A nanobody on a RelE/ParE-family toxin, edit by edit

What does the binder cover on this target? Mostly the faces of helices, with a short stretch of strand beside them. It is a mixed surface: greasy side chains and tyrosine rings lie among acids and bases. The target is a type II toxin-antitoxin system toxin of the RelE/ParE family, from Bacteroidota; in cells, such toxins are held in check by a partner antitoxin. The binder is a nanobody, a single antibody domain that reaches out with three loops. Both chains are numbered sequentially, so the nanobody numbers do not follow an antibody scheme.

Target sequence: MRNYYFSRKALSDISKIYEYTYLQWSESQADKYYKLLINYCILISKNPHLGKKYDKIIPGLLGYHTKHHIIFYNIINENKIEIIRILGREMDLKNRLKKDNL
Starting binder sequence: QVQLVESGGGLVQAGGSLRLSCAASGRTSGVLAMGWFRQAPGKEREFVAAILKEIPQTYYADSVKGRFTISRDNAKNTVYLQMNSLKPEDTAVYYCAAARKVDIPSSPDDVDYWGQGTQVTVSS

Co-folded model of the target and the binder:
Amino acid sequence: MRNYYFSRKALSDISKIYEYTYLQWSESQADKYYKLLINYCILISKNPHLGKKYDKIIPGLLGYHTKHHIIFYNIINENKIEIIRILGREMDLKNRLKKDNL
Amino acid sequence: QVQLVESGGGLVQAGGSLRLSCAASGRTSGVLAMGWFRQAPGKEREFVAAILKEIPQTYYADSVKGRFTISRDNAKNTVYLQMNSLKPEDTAVYYCAAARKVDIPSSPDDVDYWGQGTQVTVSS
Repeated sequence: MRNYYFSRKALSDISKIYEYTYLQWSESQADKYYKLLINYCILISKNPHLGKKYDKIIPGLLGYHTKHHIIFYNIINENKIEIIRILGREMDLKNRLKKDNL
Repeated sequence: QVQLVESGGGLVQAGGSLRLSCAASGRTSGVLAMGWFRQAPGKEREFVAAILKEIPQTYYADSVKGRFTISRDNAKNTVYLQMNSLKPEDTAVYYCAAARKVDIPSSPDDVDYWGQGTQVTVSS
């Protein structure tokens, strides 16, 4: 039984992070960081209330802060979360989150 | 720079099972999605299934849901397609596909690397 899944925008976000890390550092670093972000998603799925509340932007939205990125997610039910976006900490979060997440 | 080699195709009677394998070699670290397409005679190549690197999400065409299962062996860089309850309509050349993004490669245009294909024939 899966405890989390990625929205289409979250898949795009993590793909772009991989490509950026690849170009700026190396393939090895991109692979390591990709796995690190996945491990954070696993941690969140086991402890869904770890994130900060972002109700003022989108009701029910939670954000887990890491060093470089914020992993935004919703709790779908007691056994499942949805990863909504993975955005850089210095991005305009309000505008990025309020665009269609399709 | 990425080579995909399929195996496991063949002739099977309707209701039977086959397991396809696709071994990836070369510069595989940038391959974030792998999957299968198929092409029946006189038809366009169509999406069958996909699996993402490190993300536990799989995707299936409606026509194969519940009958086919895609899986991955990370240690071998190999993706499998378990095909059960096969029907004559499943007869096609099956192509392994790989993409450099984690988006679902639902169109052939989204695929960066193709295998040579393996024939699956399901007899009545």

On the target, the helices contribute Arg8, Leu11, Ile14, Ser15, Tyr18, Glu27, Asp31, Tyr34, Lys35 and Ile38, and the strand contributes Tyr4, Tyr5 and Phe6. In the starting design, the binder's first loop meets Tyr18 and Glu27. The second loop lies along Tyr34, Ile38 and the strand, with Lys53 in a salt bridge to Asp31. The third loop sets Val102 against Leu11, Ser15 and Tyr34, and Asp103 in a salt bridge to Arg8.

Structures and outcomes here are all computed, not measured, and the predicted effects on binding may be mistaken. Each candidate is compared with the reference, the best design so far, and replaces it only if it is predicted to be better.

1. Q: In the binder's second loop, Glu54Leu swaps an acid for a greasy side chain; in the third, Pro105Arg swaps a rigid ring for a long positive one. What does the pair do?
A: A predicted gain, so both edits are carried forward. Glu54 rests on the target's Tyr34 and Ile38. Leu54 keeps both, adds Lys35, and makes a backbone hydrogen bond to Tyr4. Pro105 has no steady contact, while Arg105 comes close to Arg8, a like charge. Val102 also reaches Ile14, and Ser106 hydrogen-bonds to Arg8. Leucine's nonpolar surface probably suits the patch around Ile38, but the edits come together and neither can claim the gain.

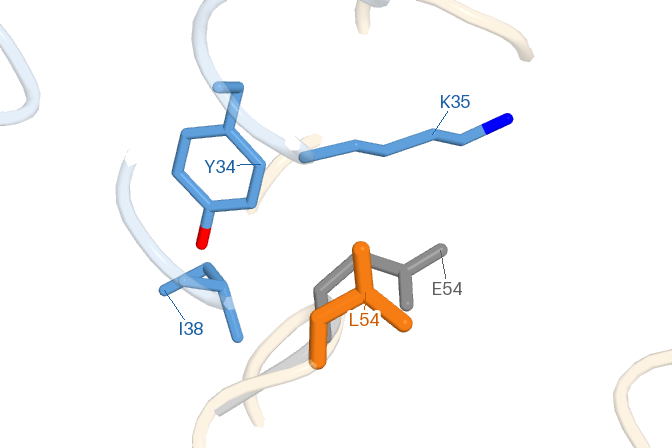
Glu54Leu on the binder beside the target's Tyr34, Lys35 and Ile38, with the old side chain in gray, the new one in orange and the target's residues in blue. Each close-up shows one of several predicted models, with close polar atoms joined by dashes; the text goes by what most predictions agree on, which may be fewer bonds.

2. Q: Ser29 sits in the binder's first loop. What follows from Ser29Asn, which lengthens a small polar side chain into an amide?
A: No real change is predicted, and the reference keeps Ser29. The serine lies only loosely near the target's Tyr18, Glu27 and Asp31. Asn29 makes a backbone hydrogen bond to Tyr18, yet the score hardly moves. One polar group replaces another here, and this edge of the interface seems to be indifferent to the swap.

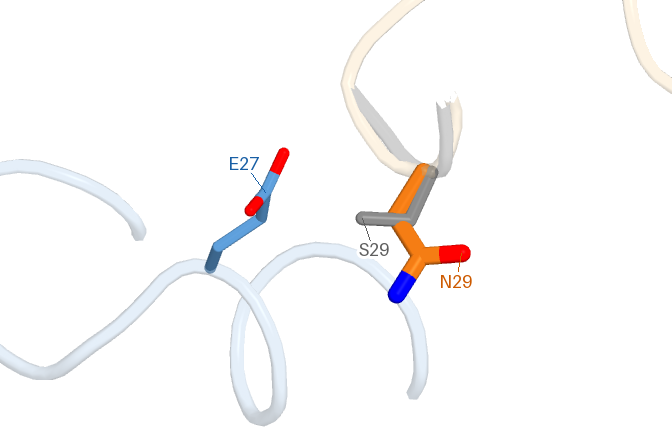
Ser29Asn on the binder near the target's Glu27.

3. Q: Now the third loop again. Arg105Gln removes a positive charge but keeps a fairly long polar side chain. How does the candidate fare?
A: It scores far below the reference, so Arg105 stays. The contacts do not explain why. Arg105 sits near the target's Arg8, and losing a like charge there might be expected to help. The modelled position of Gln105 is too uncertain to interpret, so the size of this predicted loss is best left as an open question.

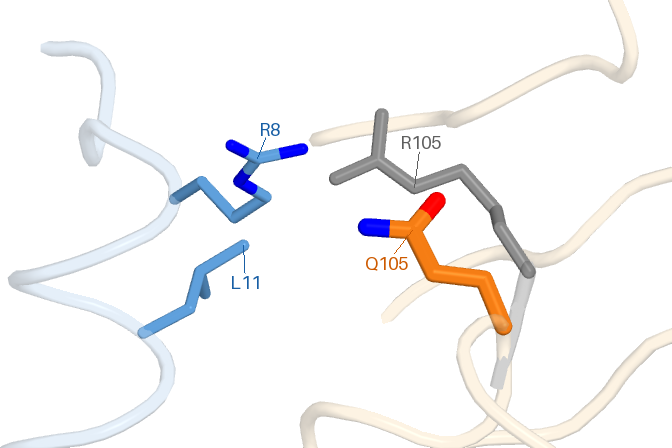
Arg105Gln on the binder near the target's Arg8 and Leu11.

4. Q: Val102 is at the tip of the third loop. What does Val102Leu do, adding a single carbon to a greasy side chain?
A: The edit is predicted to be advantageous, and Leu102 joins the reference. Valine packs against the target's Leu11 and Ile14, and its backbone hydrogen-bonds to Ser15. Leucine keeps all of this and adds Tyr34. Nearby, Arg105 now packs against Arg8, while Leu54 gives up its backbone hydrogen bond to Tyr4. The likely reason is size: a slightly longer nonpolar side chain fills more of this greasy pocket.

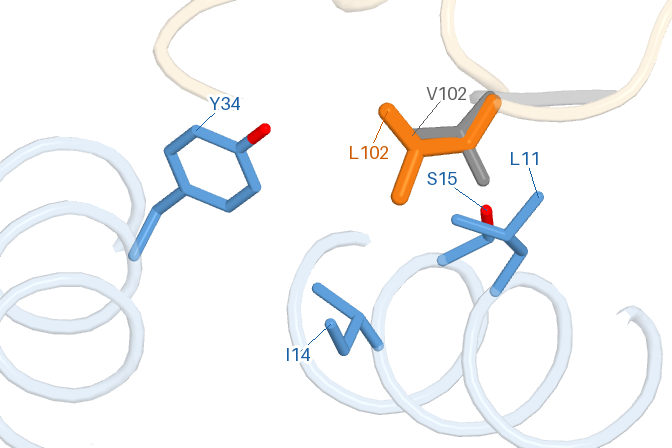
Val102Leu on the binder against the target's Leu11, Ile14, Ser15 and Tyr34.

5. Q: If position 102 takes a greasy side chain, what about a flat aromatic one, Leu102Phe?
A: It is strongly disfavored by the calculation, and Leu102 remains. Phe102 still touches the target's Leu11, Ile14 and Tyr34, and packs on Ser15 too, but the backbone hydrogen bond to Ser15 is gone. Around it, Leu54 loses Lys35, and Arg105 and Ser106 lose their contacts with Arg8, though Leu54 regains its backbone bond to Tyr4. The ring is probably too bulky for the loop to keep its place.

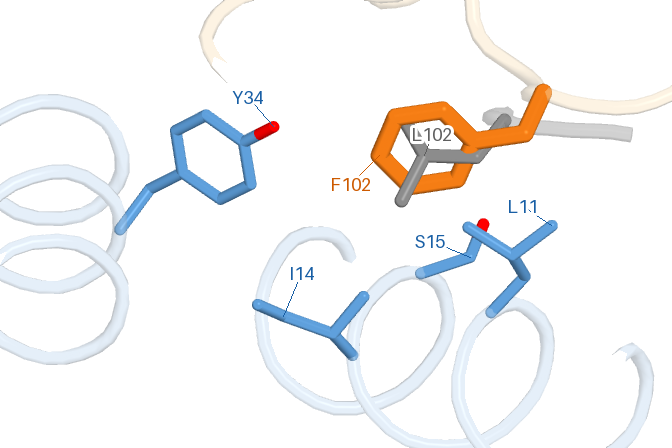
Leu102Phe on the binder against the target's Leu11, Ile14, Ser15 and Tyr34.

6. Q: Leu52 opens the second loop's share of the interface. What happens with Leu52His, which puts a polar ring in place of a greasy chain?
A: A large predicted loss; the reference keeps Leu52. Both side chains pack against the target's Leu11, so the direct contact survives in name. The difference shows next door, where Leu102 loses Ile14 and Tyr34, while Leu54 gains a backbone hydrogen bond to Tyr4. Histidine's polarity is plausibly a poorer match for Leu11.

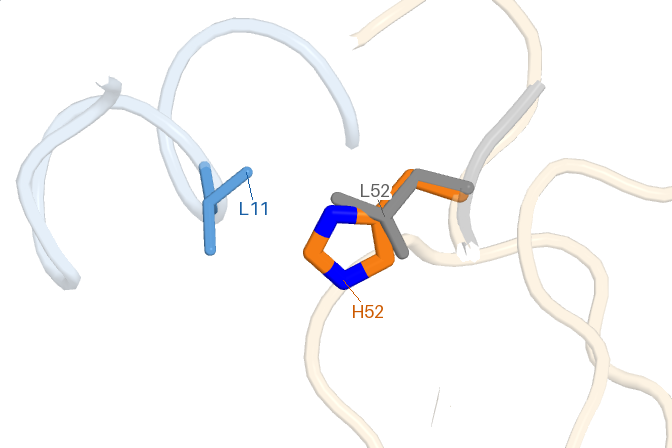
Leu52His on the binder against the target's Leu11.

7. Q: Gly30, in the first loop, has no side chain at all. What does Gly30Ile bring by adding a large greasy one?
A: The edit is predicted to be tolerated, with no clear change, and Gly30 stays in the reference. The glycine's backbone hydrogen-bonds to the target's Glu27. Ile30 loses that bond and packs against the same residue instead. One modest contact replaces another, which may be why the two designs score alike.

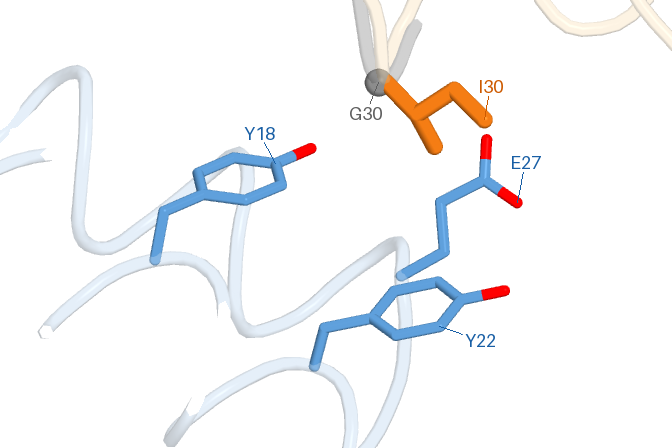
Gly30Ile on the binder near the target's Tyr18, Tyr22 and Glu27.

8. Q: Two edits in the second loop come next. Lys53Gln removes a positive charge, and Ile55Leu reshapes a greasy side chain without changing its size. Where does the candidate land?
A: It scores below the reference, which keeps Lys53 and Ile55. Lys53 has a salt bridge with the target's Asp31; Gln53 loses it, but keeps its backbone hydrogen bond to Tyr34 and its packing there. Leu55 holds on to Phe6 and Ile38 and adds Tyr4. Elsewhere Leu52 loses Leu11, and Leu102 loses Ile14. A neutral side chain cannot replace the salt bridge, which may account for part of the predicted loss, but the two edits are not separated.

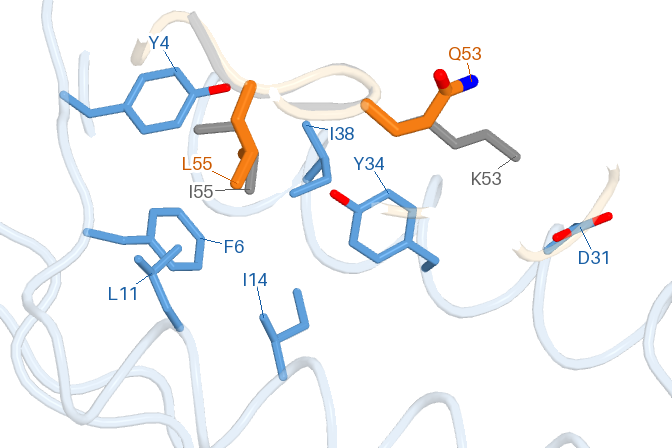
Lys53Gln and Ile55Leu on the binder among the target's Tyr4, Phe6, Leu11, Ile14, Asp31, Tyr34 and Ile38.

9. Q: Ser29Phe puts a large aromatic ring in the first loop, and Pro56Asp puts an acid in the second. What do they do together?
A: The pair is predicted to be damaging, and neither edit is kept. Ser29 loses its hydrogen bond to the target's Glu27, and Phe29 packs on Tyr22 instead. Pro56 packs on Tyr4, whereas Asp56 finds no steady contact. The disturbance spreads: Leu52 loses Leu11, Ile55 loses Phe6, and Leu32 trades Tyr34 for Ser15. The bulky ring may shift the binder, but the blame cannot be divided between the edits.

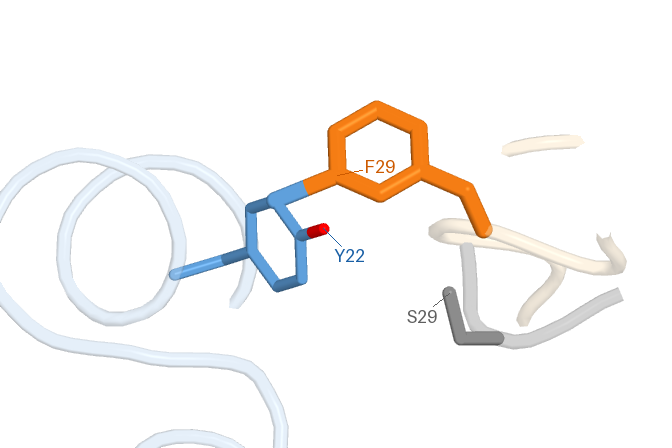
Ser29Phe beside the target's Tyr22, with the old binder laid onto the new pose.

10. Q: Leu102Phe returns, now joined by Asp103Glu, which keeps the negative charge and lengthens the side chain. Does the company change the result?
A: No: this candidate, too, scores far below the reference, and Leu102 and Asp103 stay. Phe102 keeps the target's Ile14 and Tyr34 and adds Ser15, but loses Leu11 and the backbone hydrogen bond to Ser15. Asp103 gives up its salt bridge with Arg8, since Glu103 has no steady contact. The phenylalanine is already predicted to be very harmful alone, so the glutamate's own share stays hidden.

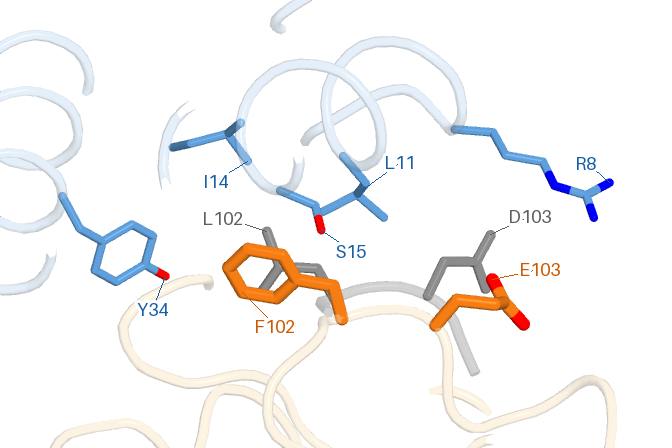
Leu102Phe and Asp103Glu on the binder near the target's Arg8, Leu11, Ile14, Ser15 and Tyr34.

11. Q: Pro56 comes up again, this time alone. What does Pro56Ala do, trimming the ring to a small methyl group?
A: It is predicted to be harmless, with a score about level with the reference, which keeps Pro56. The proline's packing on the target's Tyr4 disappears, and Gln57 no longer packs on Phe6, while Asp103 picks up Leu11. Alanine is probably too small to reach Tyr4, yet the calculation charges little for the lost contact.

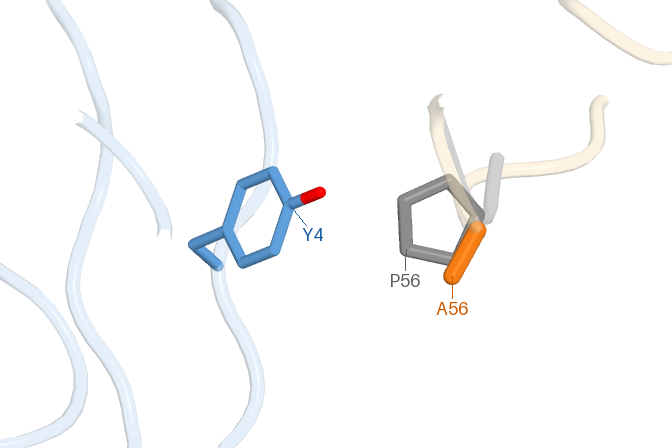
Pro56Ala on the binder near the target's Tyr4.

12. Q: Leu52Ile moves a branch on a greasy side chain of the same size, and Asp103Glu again lengthens the acid. What is the verdict on this pair?
A: A predicted loss, though not among the large ones; Leu52 and Asp103 stay. Ile52 still packs on the target's Leu11. Glu103 loses the salt bridge with Arg8 and lies only near Leu11, and Arg105 stops packing on Arg8. Leu54 gains a backbone hydrogen bond to Tyr4, and Leu102 adds Ser15. The missing salt bridge is a reasonable suspect, since the longer acid places its charge differently, but Leu52Ile may share the cost.

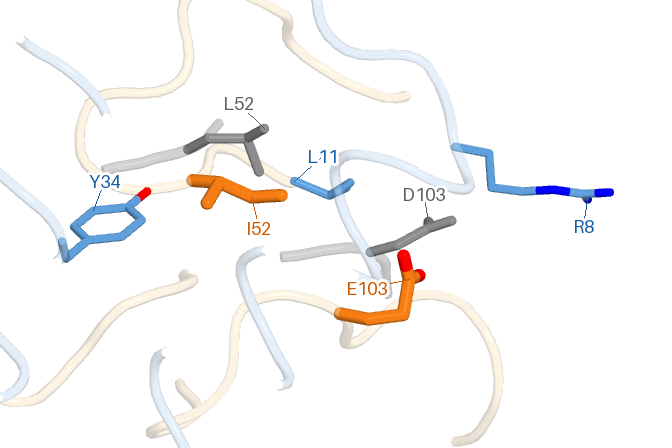
Leu52Ile and Asp103Glu on the binder near the target's Arg8, Leu11 and Tyr34.

13. Q: Ser106 sits late in the third loop. What if Ser106Gly removes its side chain altogether?
A: The score stays about where it was, and the reference keeps Ser106. The serine's hydrogen bond to the target's Arg8 is lost, and Gly106 is left with only a glancing approach to that residue. Asp103 still holds Arg8 in a salt bridge, which may be why the smaller polar contact can be spared.

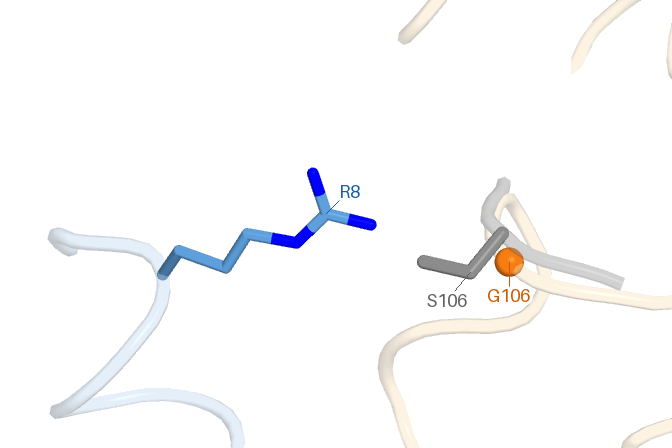
Ser106Gly on the binder near the target's Arg8.

14. Q: Leu54 gets its own test. Leu54Arg replaces a greasy side chain with a long, positively charged one. What does the calculation say?
A: It calls the two about equal, so Leu54 stays. Arg54 packs against the same three target residues, Tyr34, Lys35 and Ile38, despite lying near the like charge of Lys35. In the first loop, Ser29 adds a backbone hydrogen bond to Tyr18. The carbon chain of arginine can probably cover this patch much as leucine does, offsetting the awkward charge.

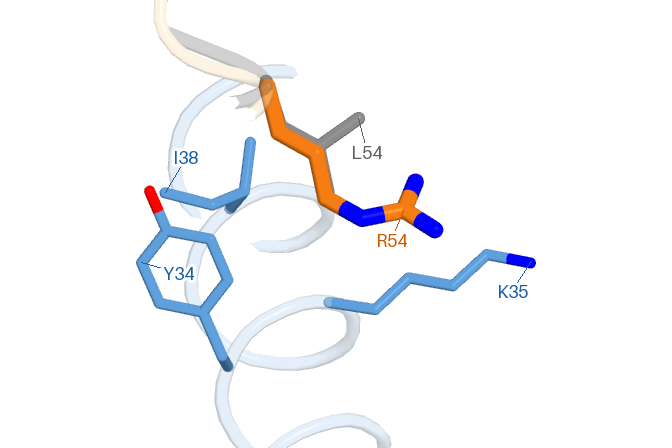
Leu54Arg on the binder against the target's Tyr34, Lys35 and Ile38.

15. Q: Can the tip of the third loop take a charge as well? Leu102Arg puts the question directly.
A: It is predicted to be very harmful, and Leu102 is retained. Leucine packs on the target's Leu11, Ile14 and Tyr34, with a backbone hydrogen bond to Ser15. The model gives Arg102 no placement it can trust, so its new contacts cannot be described. A charged group is likely to be a poor guest among such greasy neighbors.

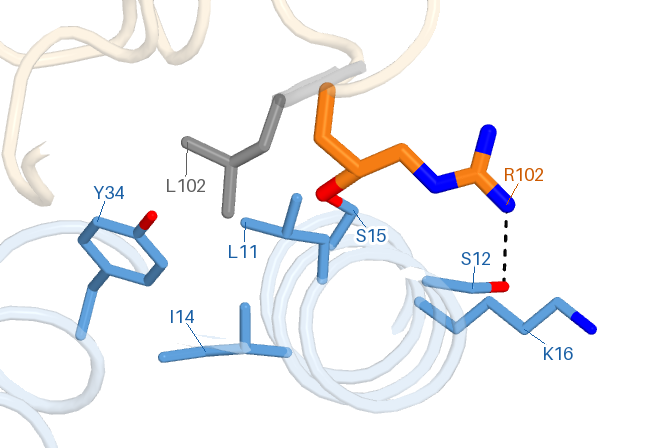
Leu102Arg on the binder near the target's Leu11, Ser12, Ile14, Ser15, Lys16 and Tyr34.

16. Q: Arg105Gly strips away a long positive side chain, while Ser106Asp adds an acid next door. How does the exchange come out?
A: Roughly even by the calculation, so the reference keeps Arg105 and Ser106. Gly105 hardly meets the target's Arg8, whereas Asp106 forms a salt bridge with it. Asp103 loses its own salt bridge to Arg8, but gains a backbone hydrogen bond there and packs on Ser12. One acid seems to take over from the other, which would fit a score that stays put.

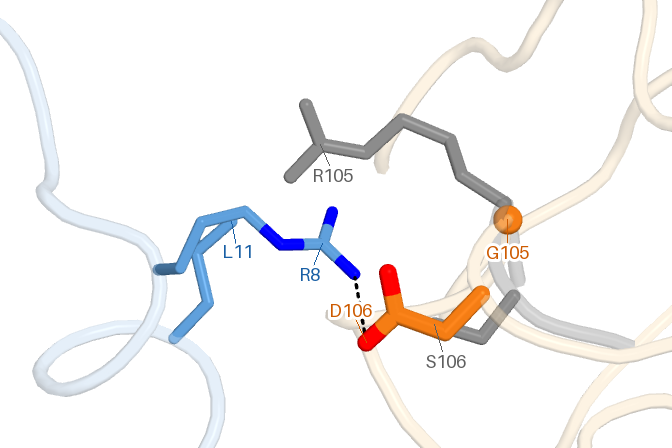
Arg105Gly and Ser106Asp on the binder near the target's Arg8 and Leu11.

17. Q: Leu54Trp brings the largest aromatic side chain to the second loop, and Ala99Gly trims a methyl group in the third. What is predicted?
A: A loss, and both edits are dropped. Trp54 keeps the target's Tyr34 and Lys35 and gains a backbone hydrogen bond to Tyr4, but gives up Ile38. Beside it, Lys53 loses its salt bridge with Asp31. Position 99 has no steady contact before or after. The bulk of tryptophan may be crowding its neighbor, though Ala99Gly could also matter through the loop's flexibility.

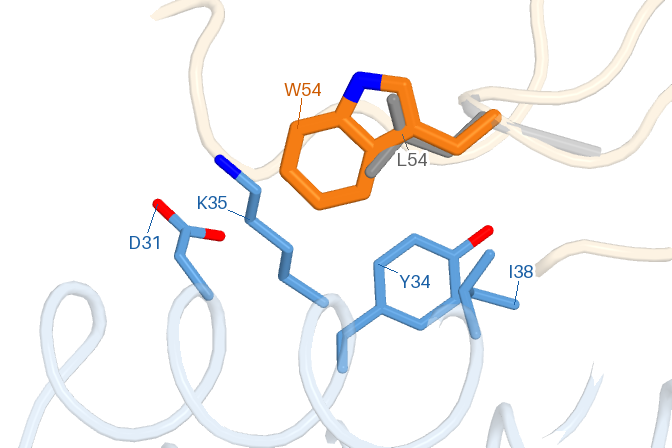
Leu54Trp on the binder near the target's Asp31, Tyr34, Lys35 and Ile38.

18. Q: Leu102Ile keeps the atoms and the greasiness of the side chain, and only moves the branch. Is that close enough?
A: Not by this calculation, which puts the candidate far below the reference. Ile102 packs on the target's Leu11 and Ser15, but loses Ile14, Tyr34 and the backbone hydrogen bond to Ser15. Arg105 and Ser106 also lose their contacts with Arg8, while Leu54 gains its backbone bond to Tyr4. With size and polarity unchanged, shape is the likely cause.

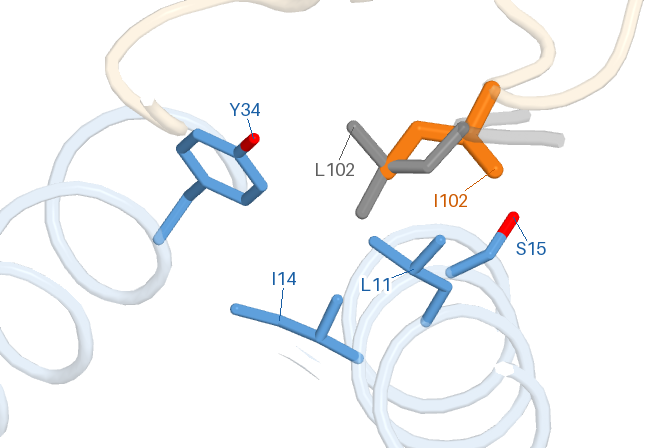
Leu102Ile on the binder near the target's Leu11, Ile14, Ser15 and Tyr34.

The best design overall is therefore the reference as it has stood since Val102Leu. It carries Glu54Leu, Pro105Arg and Val102Leu, and is predicted to be far better than the starting design, with moderate confidence in the modelled interface.

Final binder sequence: QVQLVESGGGLVQAGGSLRLSCAASGRTSGVLAMGWFRQAPGKEREFVAAILKLIPQTYYADSVKGRFTISRDNAKNTVYLQMNSLKPEDTAVYYCAAARKLDIRSSPDDVDYWGQGTQVTVSS

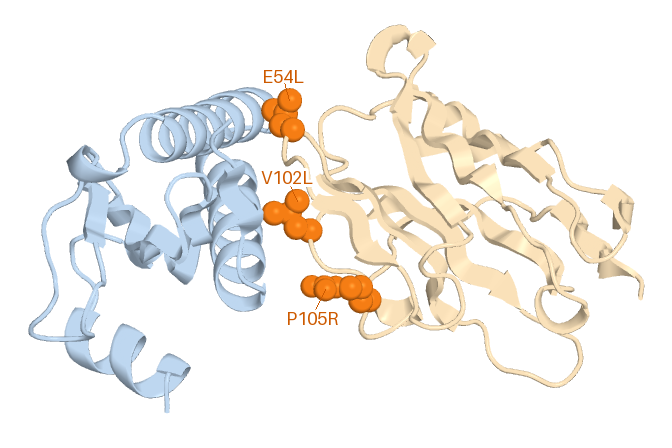
The whole final complex, with the target in pale blue, the binder in pale orange and the side chains that differ from the start as orange spheres.

What, then, does this target want from a binder? The predictions favor a leucine at position 102 above all, set among the target's Leu11, Ile14 and Tyr34 with its backbone bonded to Ser15. Valine is the nearest alternative; isoleucine, phenylalanine and arginine are all predicted to cost a great deal, so both shape and greasiness seem to count. At position 52, leucine against Leu11 is favored and histidine is to be avoided; isoleucine is unsettled, having been tried only alongside another edit.

Position 54 calls for a side chain that can lie across Tyr34, Lys35 and Ile38. Leucine and arginine do this about equally well, while tryptophan looks risky. Lysine at 53, paired with Asp31, is worth keeping, though the evidence comes from joint edits. Arg8 appears to want an acid nearby: aspartate at 103, or perhaps at 106, but glutamate at 103 loses the contact in both of its trials. At 105, arginine is the safe choice and glutamine is to be avoided, for reasons the contacts do not show; glycine passes when aspartate sits at 106.

The edges are more forgiving. Asparagine at 29, isoleucine at 30, alanine at 56 and glycine at 106 each change little, so these positions offer room to vary but no predicted gain so far. Finally, a new contact is not a gain in itself: the backbone bond from position 54 to Tyr4 appears in several of the candidates that score worst.